The target is a SPOR domain-containing protein from Muribaculaceae.

Target sequence: MKKFAVMLACIVVSLFTNAKAPEVTDVSVTGEGVGNGGRPVVVATCAAKKADKVTDADLTRCAVRAVLFSGWVDKSNTSSFDASVSHPAVAGSPDAEDAHADYFADFFASGAASKYASVLPDTRKVVKSGKVYHVSQAVSVNEPELRRKLEKDNIIKSLRSGW

Starting minibinder: SAERWRLNMRTNYANNLIHMAAQQYPDLRPLVRRLSRKVADGAAEYARNLADDDDDEEARRRERAAARRLNARLDEVERRLREVRRRHQ

Here is the predicted structure of the unmutated complex.
Amino acid sequence: MKKFAVMLACIVVSLFTNAKAPEVTDVSVTGEGVGNGGRPVVVATCAAKKADKVTDADLTRCAVRAVLFSGWVDKSNTSSFDASVSHPAVAGSPDAEDAHADYFADFFASGAASKYASVLPDTRKVVKSGKVYHVSQAVSVNEPELRRKLEKDNIIKSLRSGW
Amino acid sequence: SAERWRLNMRTNYANNLIHMAAQQYPDLRPLVRRLSRKVADGAAEYARNLADDDDDEEARRRERAAARRLNARLDEVERRLREVRRRHQ
């Protein structure tokens, strides 16, 4: 049994799997501020060959990934470093996604990001950049519920882990 | 691209760490300002090297080289901030 048979099976699976080219890619997330109910508002940008391929689900996924893994800095009312407000990554760092790869793969594949975020109406902006379109939109993120979800699932503790 | 997204996330994370260090350790303001400038300069350099056309192989190579330089800056910034945190615990 053992290593040889498992290695051969892995090789066969690799030969028959198709790499799926994503139609929509996450580009950037920038902080906008804190909206109603203390919820972060960020501007998420996704890219696609056609602008209408970027859905609300893509934008909410993009925003939630940033809130979970990078954090964001609220610069909405100042260019001054001292006046801006830091919002740390809920999951601690970008490394957390790899550290809990199966959990986050299931989390995003299930569409759960849309349970914790919603696009704000009338904020969509489309810019063509080279051969692709960049679609940006403001997204309100329910950070407190995201934190509680990850705590309940033992992904994070109630203390910050990144700083 | 996935690489651009990942690098954006790392850059935002490093800025976030710098900002938290500035709030927690006001006496380290010179270090914090230096690290913030290092990140900003690296991000600006990377932005200047973004390829506009996926078919321009020379532009793509320049972008990848700039990405490696930015990643190296971020590695050093994160290392330095971890040392600051450890020494002040």

Every structure and binding outcome here comes from computation, not from experiment.

What does D to K at position 55 do? The binder's D55 sits in a loop, with no lasting contact with the target.

Result: Predicted affinity holds steady, and the starting design remains the current lead. K55 finds no stable partner either, which probably explains why reversing the charge matters so little.

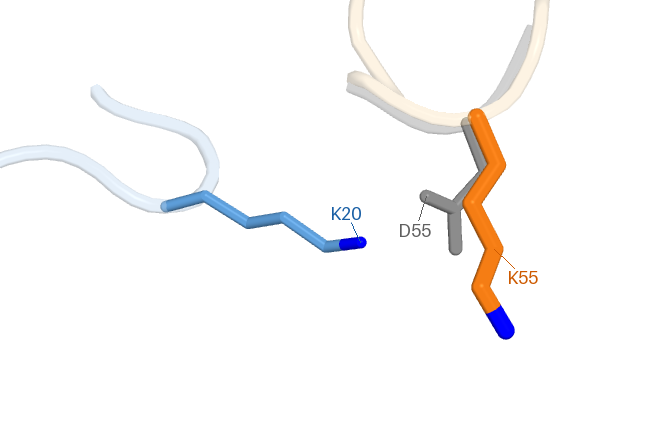
D to K at position 55 near target K20, with the old binder overlaid on the new pose (old side chain gray, new orange, target residues blue). In every panel, a dashed line is a polar contact in that particular model; a bond that most other predictions lack is treated as absent in the text.

What about three substitutions in the first helix: W to R at position 5, N to Q at 16 and H to Q at 19? W5 rests against target D26 and R65, and H19 against F81 and S84. N16 hydrogen-bonds to target S86 and the backbone of W72 and H87.

Result: The calculation strongly disfavors this mutant. It yields no reliable binding pose, so contacts cannot show which substitution is responsible.

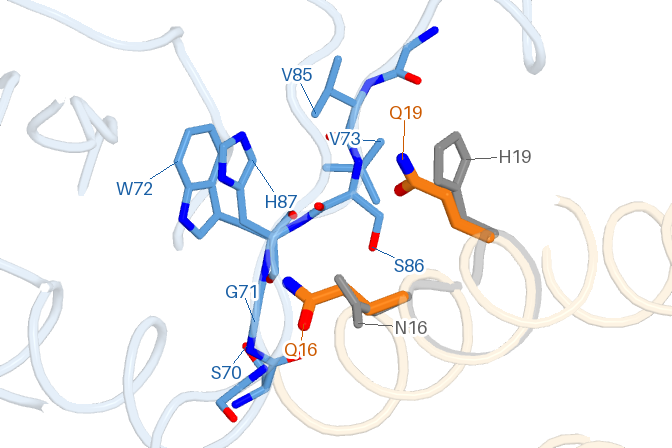
N to Q at position 16 and H to Q at 19, overlaid on the earlier pose near target W72, S84, S86 and H87.

How does L to F at position 17 fare? This first-helix leucine lies against target W163.

Result: Predicted affinity falls, and the binder's placement becomes uncertain. Phenylalanine is also hydrophobic, but its larger, rigid ring may fit this space less well.

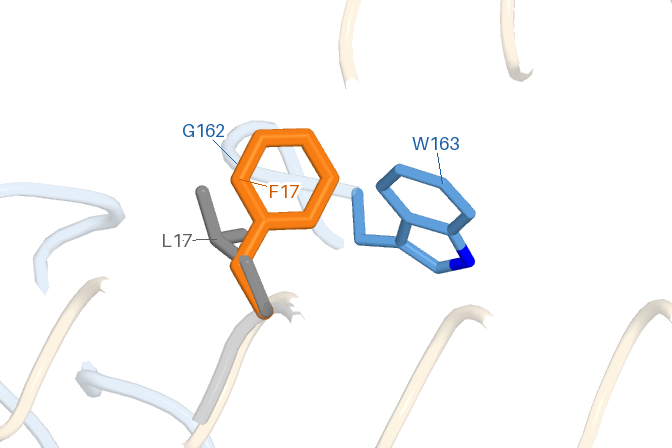
L to F at position 17, overlaid on the earlier pose beside target G162 and W163.

What happens with N to Y at position 16, H to N at 19 and D to N at 53? N16 bonds to target W72, S86 and H87, H19 touches F81 and S84, and the binder's loop residue D53 has no regular partner.

Result: The combination is disfavored by the calculation, with no dependable pose. The two interface substitutions are likelier causes than the loop change, though neither is isolated.

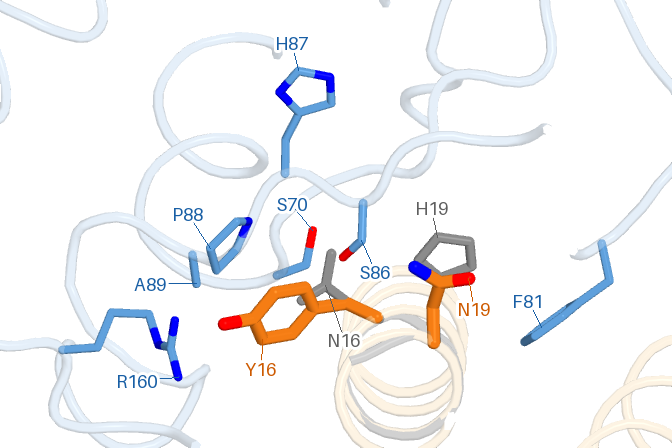
N to Y at position 16 and H to N at 19, overlaid on the earlier pose near target F81, S86 and H87.

Does M to L at position 20 make a difference? M20, in the first helix, nestles against target P88 and W163.

Result: Predicted affinity is about the same, so the current lead keeps methionine. L20 retains both contacts and adds target S86, suggesting that another aliphatic side chain can do the same job.

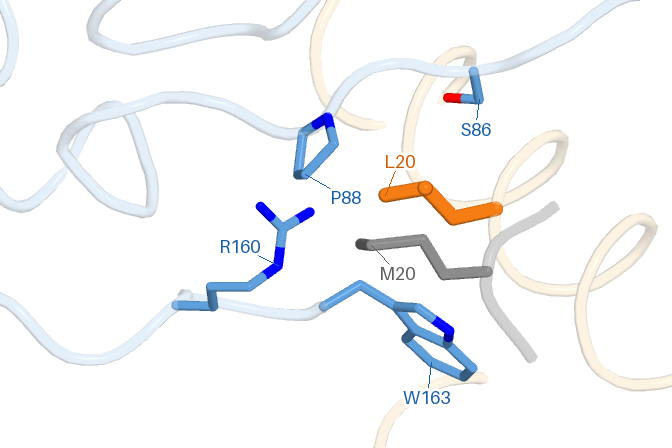
M to L at position 20, with target S86, P88 and W163.

And N to T at position 16? The asparagine supplies hydrogen bonds to target S86 and the W72 and H87 backbone.

Result: The calculation has no clear preference, and N16 stays. T16 trades those bonds for one to the backbone of target S70. A small polar residue seems to have more than one way of fitting here.

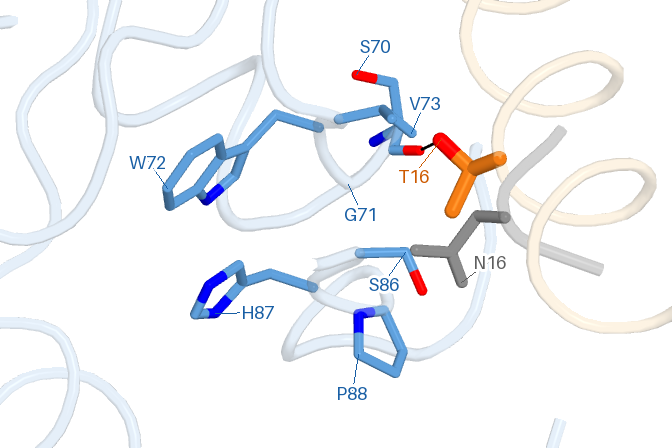
N to T at position 16, with target S70, W72, S86 and H87.

What comes of W to R at position 5, Y to R at 13 and H to E at 19? Along the first helix, W5 meets target D26 and R65, Y13 covers S70, S93 and P94, and H19 meets F81 and S84.

Result: Predicted affinity falls sharply, and no trustworthy pose emerges. Replacing three rings with charged groups may cost too much packing, but the individual effects cannot be separated.

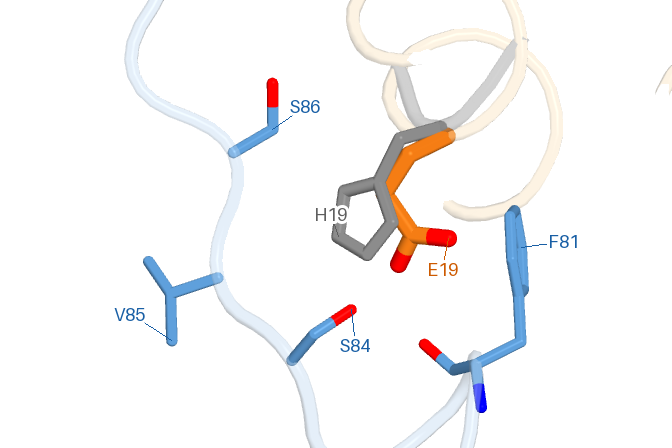
H to E at position 19, overlaid on the earlier pose near target F81 and S84.

How about R to L at position 4, M to Q at 9 and Y to F at 13? In the first helix, R4 has no steady partner, M9 touches target A66 and S70, and Y13 lies on S70, S93 and P94.

Result: There is little change in predicted affinity, and none of these is kept. The pose shifts, with L4 reaching target F16, and Q9 touching P94 and bonding through its backbone to S70. F13 keeps the tyrosine's contacts, hinting that the ring matters more than the hydroxyl.

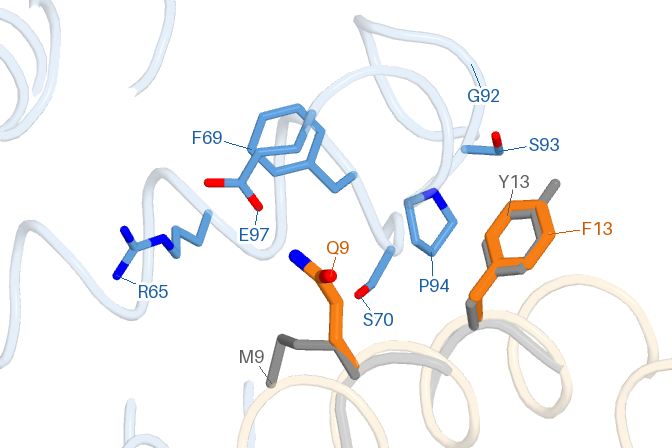
Y to F at position 13 and M to Q at 9 near target S70, S93 and P94, with the old binder overlaid on the new pose.

What follows from H to L at position 19, Q to T at 23 and R to V at 85? H19 contacts target F81 and S84, while Q23, a turn along, only grazes S86. R85, in the third helix, leans on target W163 and hydrogen-bonds to its backbone.

Result: This mutant is disfavored by the calculation and cannot be placed reliably. Lost polar groups or altered shapes could be responsible, at any of the three positions.

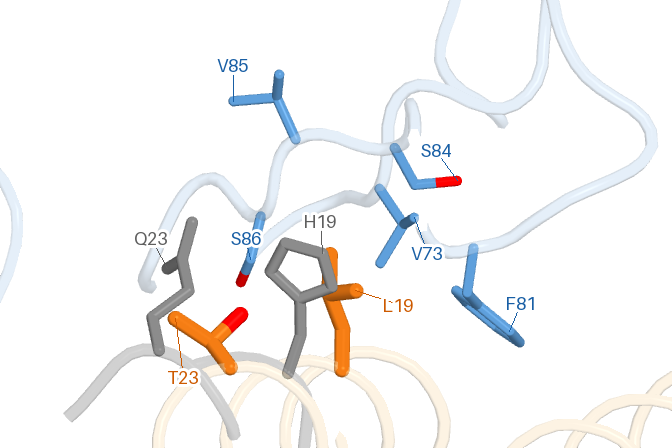
H to L at position 19 and Q to T at 23, with target F81, S84 and S86.

What does N to R at position 16 do on its own? N16 sits close to the target's main chain, bonding to W72 and H87 there, as well as to S86.

Result: Predicted affinity falls, leaving the pose in doubt. Since threonine is tolerated, arginine's length or charge probably suits this site poorly.

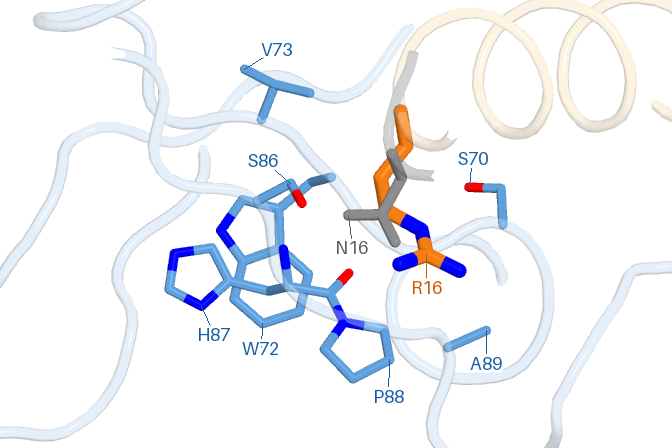
N to R at position 16, with target S70, W72, S86 and H87.

Does S to T at position 1 matter? The serine at the binder's tip makes no persistent target contact.

Result: The calculation rates the two about equally, and the current lead stands. T1 is just as unengaged, so its extra methyl group likely has little to act on.

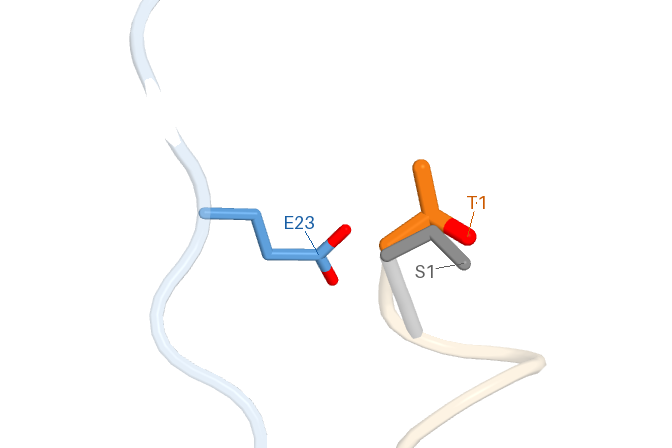
S to T at position 1 near target E23, with the old binder overlaid on the new pose.

How does W to R at position 5 fare alone? The tryptophan lies against target D26 and R65.

Result: Predicted affinity rises sharply, and this mutant becomes the current lead. R5 keeps both contacts and forms a salt bridge with target E97, despite the nearby positive charge of R65. The pose shifts: binder S1 bonds to target E23 and binder N8 engages D26 and V27, while N16 loses its bond to W72.

The salt bridge and the new seating may both contribute. The two earlier mutants containing R5 therefore probably suffer from their other substitutions, which in both cases include one at position 19.

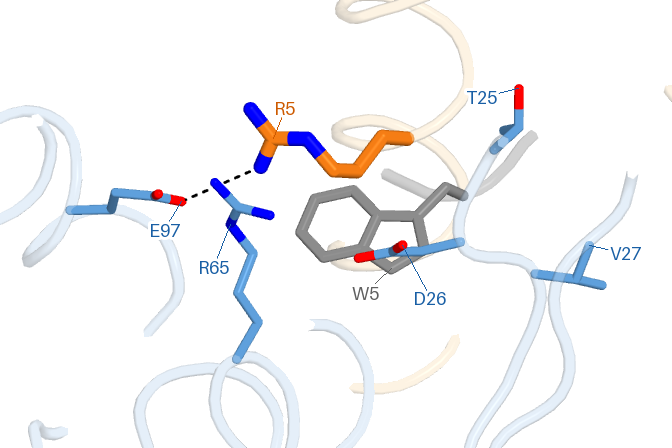
W to R at position 5, with target D26, R65 and E97.

With R5 in place, what about N to H at position 8, M to L at 9 and N to Y at 16? In the first helix, N8 bonds to the backbone of target D26 and touches V27. M9 meets target R65, F69, S70 and P94, while N16 bonds to S70, S86 and H87 and touches G71.

Result: The calculation disfavors the trio. H8 and L9 keep their predecessors' partners, but Y16 rests on target S86, H87 and P88 without hydrogen bonds. Binder N12 and H19 also lose bonds. The bulky tyrosine is a plausible cause, although it is not tested alone.

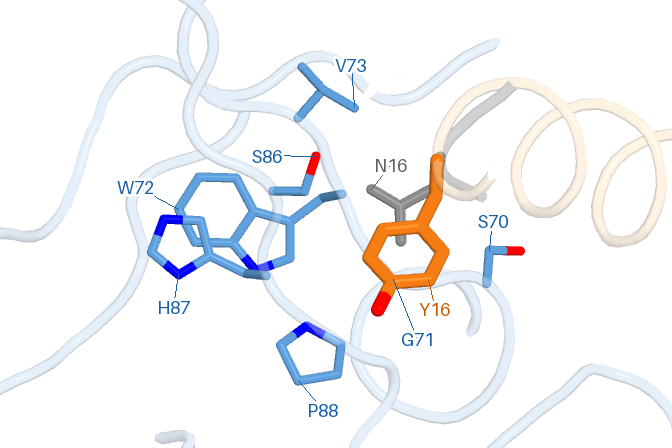
N to Y at position 16, with target S70, S86, H87 and P88.

What is the effect of M to R at position 20? In the current lead, M20 presses against target S86 and W163, and its backbone bonds to S86.

Result: Predicted affinity falls steeply. R20 still touches S86 but loses that bond and the W163 contact, and binder R5 comes away from target D26. Given that leucine is tolerated, this spot appears to prefer a nonpolar side chain to a charged one.

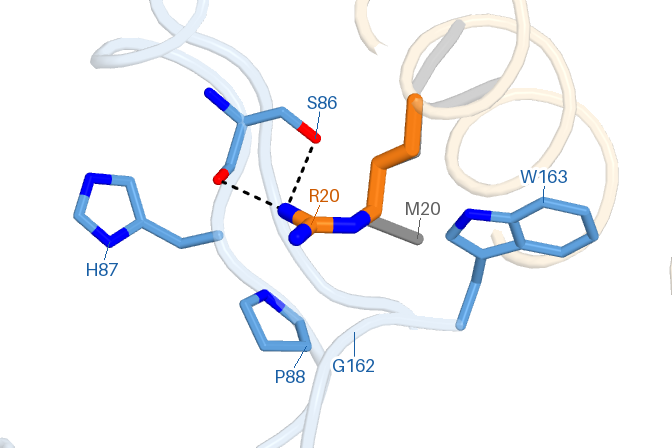
M to R at position 20 near target S86, P88 and W163, with the old binder overlaid on the new pose.

What do M to T at position 9, Q to R at 23 and P to R at 30 do together? M9 contacts target R65, F69 and P94, with a bond from its backbone to S70. Q23 bonds to the backbone of target S84, and P30, in the second helix, has no stable target partner.

Result: The mutant is favored by the calculation and becomes the current lead. T9 keeps the same neighbors and now hydrogen-bonds to target R65, R23 bonds to the A83 backbone, and R30 stays unengaged. Binder R5 trades target D26 and the E97 salt bridge for contact with R61. The new hydrogen bonds may help, as might removing a proline from a helix, but no single substitution can take the credit.

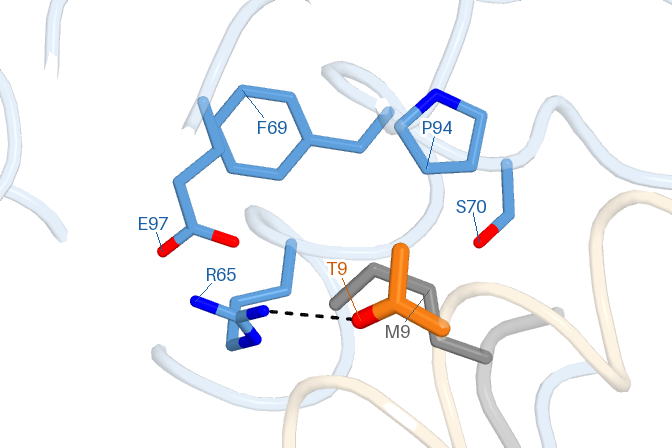
M to T at position 9, with target R65, F69, S70 and P94.

That mutant is the best design overall. It carries R5, T9, R23 and R30, has a confidently modelled interface, and stands far above the start in predicted affinity.

Final design: SAERRRLNTRTNYANNLIHMAARQYPDLRRLVRRLSRKVADGAAEYARNLADDDDDEEARRRERAAARRLNARLDEVERRLREVRRRHQ

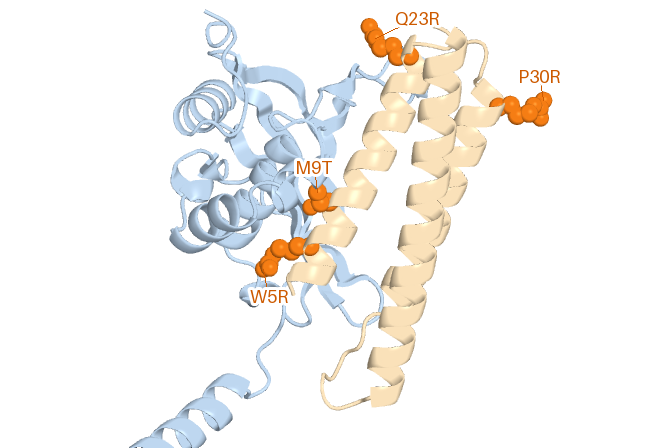
The final complex, with the target pale blue, the binder pale orange and side chains that differ from the start as orange spheres.

For this target, the predictions favor a binder whose first helix carries most of the interface. Near its beginning, R4 and R6 form salt bridges with target E23 and D98, and N8 bonds to the D26 and V27 backbone. Arginine at position 5 is the clearest single gain, though its E97 salt bridge appears dispensable. Position 9 accepts polar residues, with threonine offering a bond to target R65, and an aromatic ring at 13 suits the surface around P94.

Further along, the predictions favor a small hydrogen-bonding residue, asparagine or threonine, at 16, leucine over phenylalanine at 17, and methionine or leucine at 20. Binder H19, A22 and S36 gather around target F81. Keeping H19 looks prudent, since every mutant replacing it is disfavored, although always alongside other substitutions. The changes to avoid are bulky side chains at 16 and arginine at 20, while substitutions at the unengaged positions 1 and 55 offer little predicted benefit.